# Fitting a nanobody to DNA polymerase III subunit chi

This site on the gammaproteobacterial DNA polymerase III subunit chi mixes aromatic side chains with charged, polar loops. A binder must cover the oily rings without stranding polar groups away from water. All structures and binding outcomes here were computed, and none was measured.

Target: MTRIDFYLLSSKHANASERTACRLAEKAYNLRHAIYIHTGSQQRTAQMDNLLWTFRDGSFIPHQMHGQDESHNSPVIIGHQTSPDEELTTHHQLLINLDQTVPSFFSRFERVAEIVSADEQQRQAARERFRFYRERGYELETHELAG

Starting nanobody: QVQLVESGGGLVQAGDSLRLSCAASGRTISNVYDGWFRQALGKEREFVAVITDSGGRTYYTDSVKGRFTISRDNAKNTVYLQMNSLKPEDTAVYYCARREVSYYPSTGRYDLYEYWGQGTQVTVSS

Computed backbone of the complex, before any changes:
Amino acid sequence: MTRIDFYLLSSKHANASERTACRLAEKAYNLRHAIYIHTGSQQRTAQMDNLLWTFRDGSFIPHQMHGQDESHNSPVIIGHQTSPDEELTTHHQLLINLDQTVPSFFSRFERVAEIVSADEQQRQAARERFRFYRERGYELETHELAG
Amino acid sequence: QVQLVESGGGLVQAGDSLRLSCAASGRTISNVYDGWFRQALGKEREFVAVITDSGGRTYYTDSVKGRFTISRDNAKNTVYLQMNSLKPEDTAVYYCARREVSYYPSTGRYDLYEYWGQGTQVTVSS
Repeated sequence: MTRIDFYLLSSKHANASERTACRLAEKAYNLRHAIYIHTGSQQRTAQMDNLLWTFRDGSFIPHQMHGQDESHNSPVIIGHQTSPDEELTTHHQLLINLDQTVPSFFSRFERVAEIVSADEQQRQAARERFRFYRERGYELETHELAG
Repeated sequence: QVQLVESGGGLVQAGDSLRLSCAASGRTISNVYDGWFRQALGKEREFVAVITDSGGRTYYTDSVKGRFTISRDNAKNTVYLQMNSLKPEDTAVYYCARREVSYYPSTGRYDLYEYWGQGTQVTVSS
């Protein structure tokens, strides 16, 4: 059954959520896990694609955007689609959610990392996602990060 | 096994250009990422540029955007870094790197292969 981890950030820095996603992706990548980063838009997908190359000096995490290429053989895929497709059959170990809603395909993953910025509107949306998982009996854990 | 050999480094004046080459040998798999990194004396190695296998997309660190261009010649299995408008701050040992990814559908996991060249010195005097 999918395990859910909520990461509550205290930093109000504009990129705090995105940088946290990069650090979580790097950690899972070093464990040889296949990762899908779900964003809320094409703009955020492109931002994450660029940030994964530059977020830390010496970073070299192979990644690609969903739909960018014929095959999705990179350990990290970044996307904003609302339904599962063929590349998600290869990336079932970690879903990192940067969107404000729960993706319909979340239960195909072993683990979901829910990232919650310090912004109050985004925290309210996160309470809705937390309730969604709790009402369905998923195991939840909350982590407070400085961001 | 893949081996990477850099060449083209040297001593130049500020404003000059240099072209670094990274010749790769050995068997190549799909989904290959080639990059250039640099390490100045007393500093950590930093990302400079990467070119992806799929689509040939390129990415650069902010300090080199507009001055440096990464490219790949698949026929020669060689990656280049064209460095224009060089500054003293670009002085470093430049390393090429290759990351290869093998995906295993049965386990949903990846094997990662990482190769580094020996480095080539670039020195930019004022």

Numbering is sequential along each chain, without an antibody scheme. Mutated residues belong to the binder, and their contact partners to the target. Each trial was compared with the template, the best design up to then.

## Trial 1: T52A, G108S, Y110R

CDR2's T52 grazed target W53. In CDR3, G108 brushed A34 and Q93, while Y110 rested on A34 and P75. The variant came out far behind in the prediction, with no reliable pose. Arginine may have suited that nonpolar patch poorly.

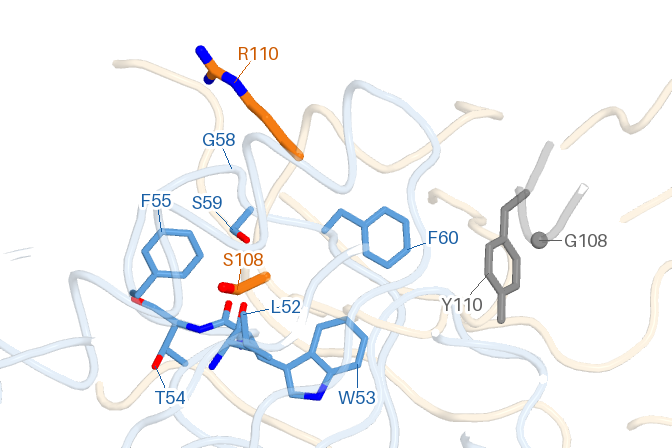
Y110R and G108S overlaid on the template's pose, with target W53, T54 and F60 (old side chains gray, new orange, target blue). These views use one predicted model apiece and draw its polar contacts as dashes; the discussion ignores those that don't recur across predictions.

## Trial 2: R57Q, Y103R, Y110R

CDR2's R57 hydrogen-bonded to target Q68 and formed a salt bridge with D69. CDR3's Y103 touched T90, and Y110 covered A34 and P75. The prediction put this variant far behind, without a dependable placement. Removing a charge pair or either ring could have been responsible.

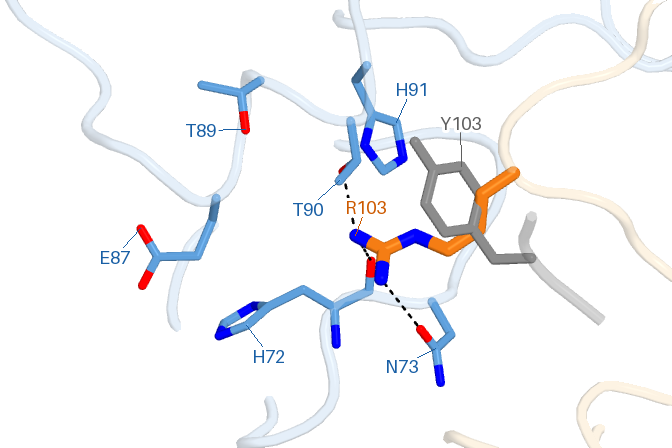
Y103R with target T89, T90 and H91.

## Trial 3: N31S, Y59N, G108P

CDR1's N31 met target N73, and G108 skimmed A34 and Q93. CDR2's Y59 lay across helical D49, N50 and W53, hydrogen-bonding to D49. This combination fell far behind in the prediction, leaving the pose uncertain. Asparagine probably could not replace tyrosine's reach, and proline may have strained CDR3.

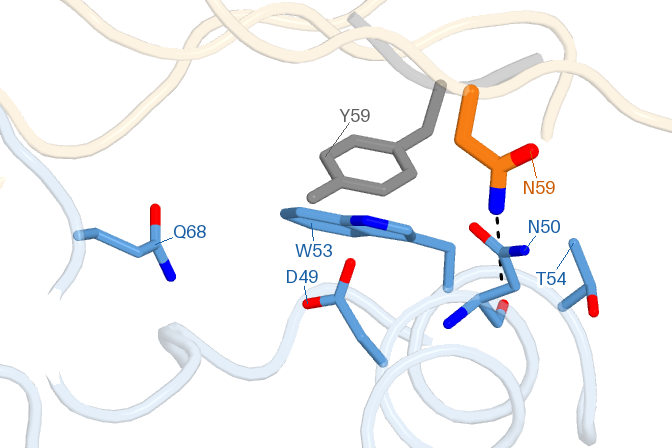
Y59N with target D49, N50 and W53.

## Trial 4: S54I, R99W, G108H

CDR2's S54 touched target D69, and G108 grazed A34 and Q93. CDR3's R99 lay on F60 and P62, hydrogen-bonding to Y29 and the F60 backbone. The variant came out behind in the prediction. I54 still met D69, and H108 brushed T89 and T90. W99 kept the Y29 bond and reached P75, but lost the backbone bond, while binder R57 lost its bond to Q68. Added bulk apparently did not repay the polar losses.

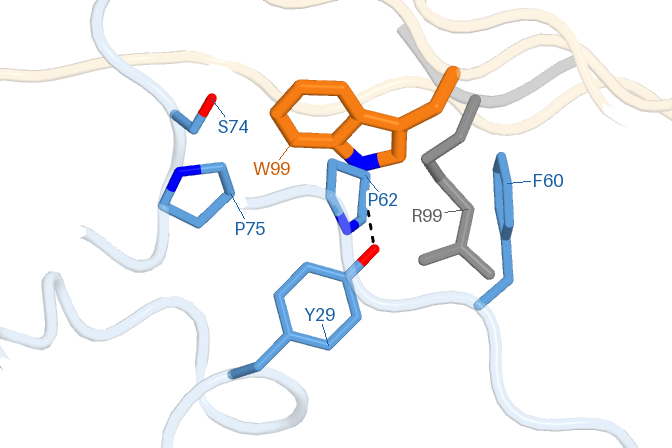
R99W with target Y29, F60, P62 and P75.

## Trial 5: Y33L, Y59E, Y103F

CDR1's Y33 contacted target W53, F60 and P62 and hydrogen-bonded to S74. Y59 bonded to D49 beside W53, and Y103 touched T90. In the prediction, these mutations came out behind. The binder adopted a different pose, with L33 and E59 disengaged and F103 against F6, L8, A126, R127 and F130. Glutamate beside acidic D49 may have disfavored the original placement.

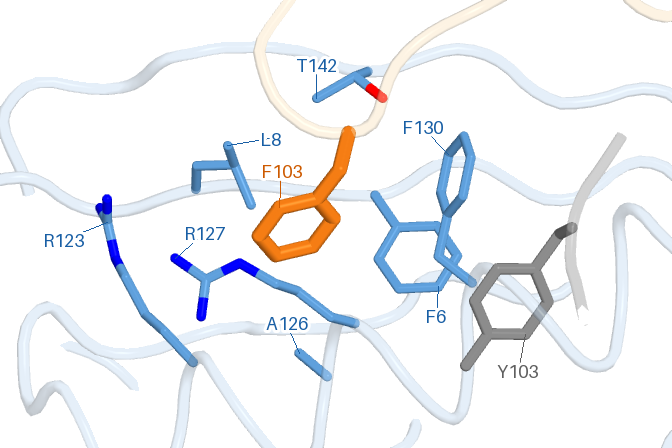
Y103F in a binder overlay, with target F6, L8, R127 and F130.

## Trial 6: A97G, Y110W, D111E

In CDR3, A97 touched target F60, Y110 covered A34 and P75, and D111 had no persistent partner. This variant came out ahead in the prediction, and all three mutations entered the template. W110 extended onto N73 and S74 and made a main-chain hydrogen bond with R32, while E111 formed a salt bridge with R32. G97 only grazed F60, but binder W116 now met it. The broader ring and longer acid plausibly improved reach, though neither was tested alone.

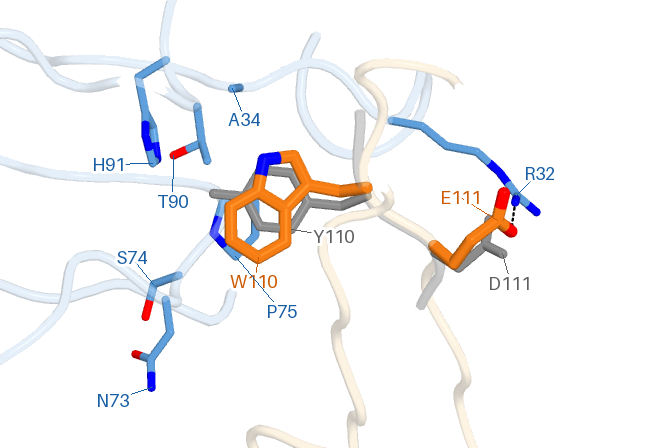
Y110W and D111E with target R32, A34, N73, S74 and P75.

## Trial 7: Y33L, D34T, G108K

Y33 contacted target W53 and P62 and bonded to S74, while neighboring D34 brushed F60. G108's backbone bonded to Q93. The prediction placed the variant behind. K108 kept that bond and reached H92, but T34 had no steady partner. L33 touched W53, F60 and P62 without bonding to S74, and binder R57 and V101 also lost interactions. Tyrosine's missing hydroxyl may have mattered.

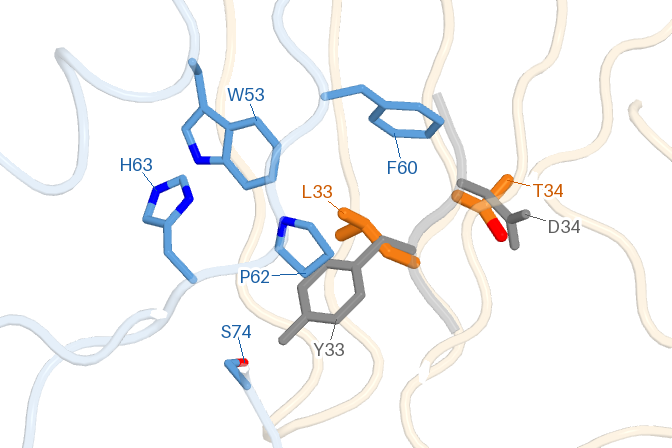
Y33L and D34T with target W53, F60, P62 and S74.

## Trial 8: D53Y, R98S, Y103Q

CDR2's D53 lacked a steady partner, CDR3's R98 skimmed target F60, and Y103 rested on T90. The result was far behind in the prediction, with no trustworthy pose. Such sparse contacts did not explain it; altered loop shape was one possibility.

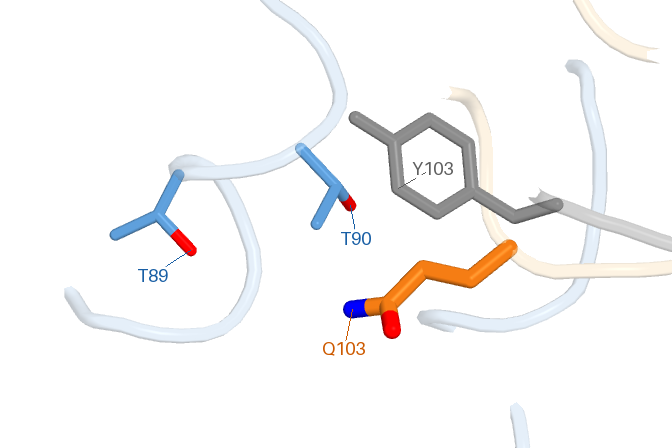
Y103Q with target T89 and T90.

## Trial 9: Y33D, Y59N, L112V

Y33 and Y59 both flanked target W53, bonding to S74 and D49 respectively. CDR3's L112 lay against Y29 and R32. These mutations came out behind in the prediction. V112 retained its partners, but D33 only grazed F60 and P62, and N59 kept just W53. Binder N31 also lost N73. The short polar replacements probably left the aromatic patch poorly covered.

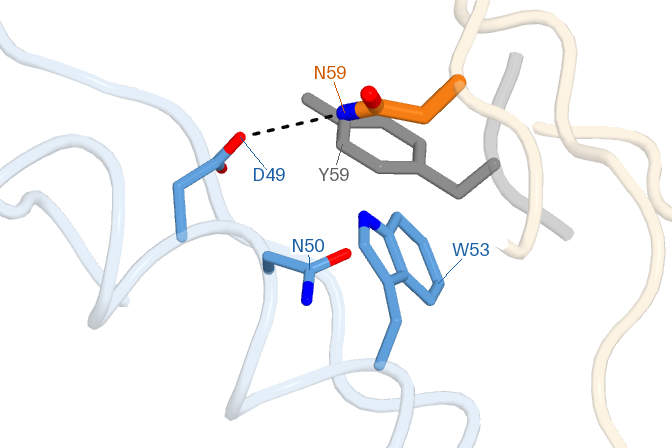
Y59N with target D49, N50 and W53.

## Trial 10: N31W, D34W, V50T

N31 hydrogen-bonded to target N73, including its backbone, D34 brushed F60, and CDR2's V50 touched W53. The variant finished far behind in the prediction. W31 met N73 without hydrogen bonds, W34 found no lasting partner, and T50 stayed on W53. Binder Y33 gained a bond to the H63 backbone, but losing N31's bonds and placing a hydroxyl against W53 may have cost more.

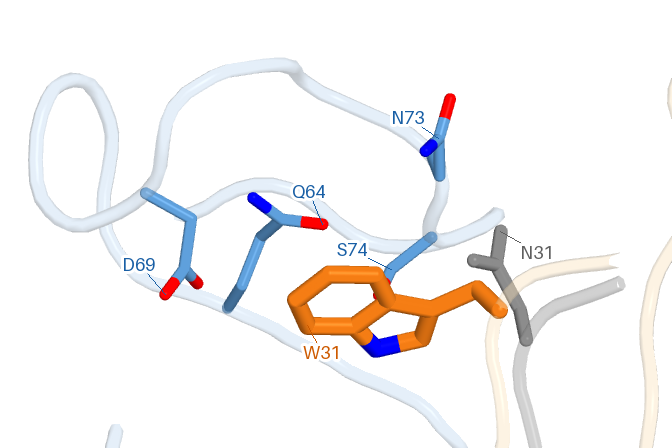
N31W with target N73 and S74.

## Trial 11: G55F, G97P, R109L

CDR2's G55 had no steady contact, G97 grazed target F60, and CDR3's R109 hydrogen-bonded to H33. The prediction put this variant ahead, making it the template. F55 reached Q68 and D69, P97 settled against F60, and L109 lay along R32. Binder V50 also gained F60, while W116 lost it. Proline plausibly supplied compact nonpolar cover, and leucine removed a positive charge near R32.

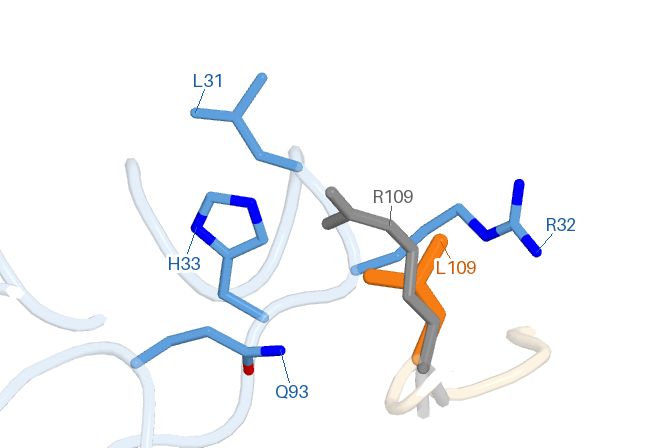
R109L with target R32 and H33.

## Trial 12: F55G, R99Q, Y104N

F55 lay on target Q68 and D69. R99 touched Y29, F60 and P62, bonding to Y29 and the F60 backbone, while CDR3's Y104 had no steady partner. The variant came out ahead in the prediction, and all three mutations were carried forward. Q99 preserved both bonds without a charge, G55 only brushed D69, and N104 stayed unengaged. The F55 ring therefore seemed dispensable, although the contacts did not clearly explain the gain.

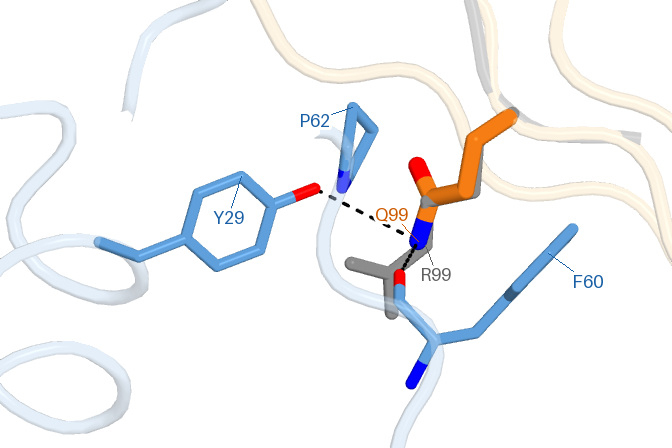
R99Q with target Y29, F60 and P62.

## Trial 13: Y59I, P97N, L109F

Y59 bonded to target D49 and touched W53, P97 met F60, and L109 lay along R32. This set landed far behind in the prediction. I59 retained only W53, N97 stayed against F60, and F109 added H33. Binder R57 gained a salt bridge with D49, but binder S54 lost its bond to D69. Losing tyrosine's hydroxyl and putting an amide against F60 were plausible costs.

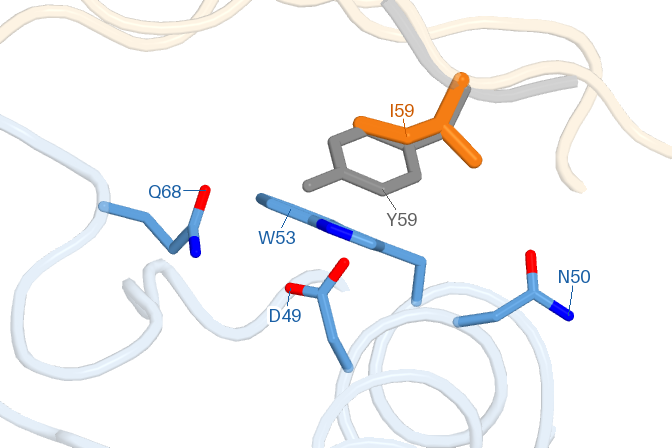
Y59I with target D49 and W53.

## Trial 14: N31Y, G108A, W110Y

N31 bonded to the target's N73 backbone, and G108's backbone to Q93. W110 covered A34, N73, S74 and P75, with main-chain bonds to R32. In the prediction, the variant trailed far behind. A108 kept its bond, and Y110 retained most partners while bonding to the N73 and S74 backbone. Y31 lost contact, however, and binder Y33 lost its S74 bond. Since tyrosine had served at 110 before, disruption of CDR1 seemed a likely contributor.

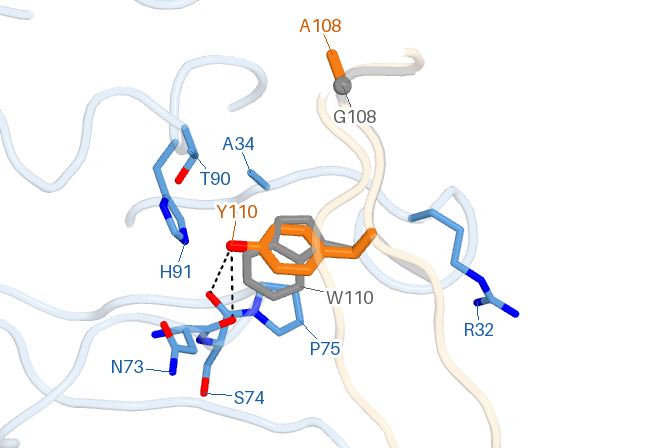
W110Y and G108A with target R32, A34, N73, S74 and P75.

## Trial 15: G35F, V50I, W110Q

CDR1's G35 grazed target F60, V50 touched W53 and F60, and W110 spanned A34 and N73 through P75. The variant came out far behind in the prediction and could not be placed reliably. Crowding near F60 or losing the broad ring at 110 could have explained this.

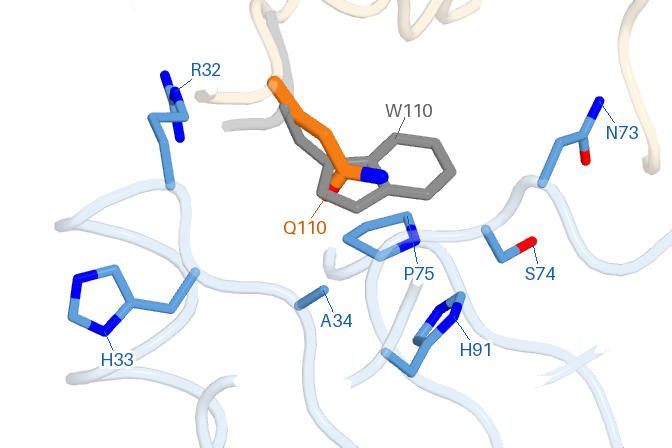
W110Q with target A34, N73, S74 and P75.

## The final design

The trial 12 design was best overall, far ahead of the start in the prediction, with a confidently modelled interface. It carried A97P, R99Q, Y104N, R109L, Y110W and D111E.

Final nanobody: QVQLVESGGGLVQAGDSLRLSCAASGRTISNVYDGWFRQALGKEREFVAVITDSGGRTYYTDSVKGRFTISRDNAKNTVYLQMNSLKPEDTAVYYCPRQEVSYNPSTGLWELYEYWGQGTQVTVSS

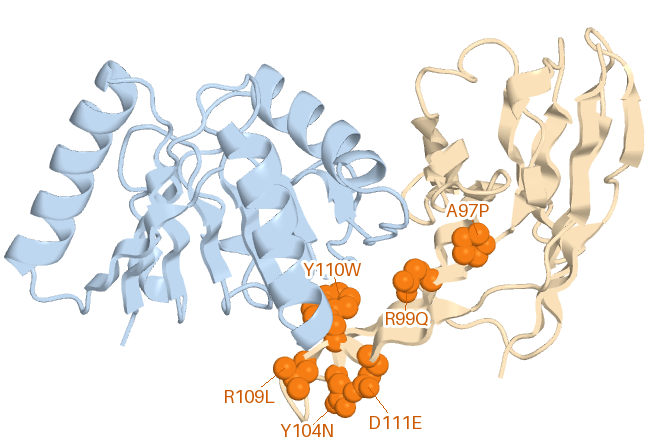
The final complex, with the target pale blue, the binder pale orange and side chains differing from the start as orange spheres.

## What this target wants

Because mutations came in groups, individual preferences remained inferences. The predictions favored nonpolar cover over target W53, F60 and P62, supplied by binder F37, F47, V50, P97 and V101. Tyrosines at binder 33 and 59 added rings while bonding to target S74 and D49.

Around target R32, they favored leucines at binder 109 and 112, glutamate at 111, and tryptophan at 110 extending toward P75. Polar partners completed the site: binder N31 for target N73, S54 and R57 for D69, and Q99 for Y29 and the F60 backbone.

The predictions disfavored every variant that replaced binder N31, Y33, Y59, Y103 or G108, or put a nonaromatic side chain at 110. They also argued against adding bulk at the expense of existing hydrogen bonds.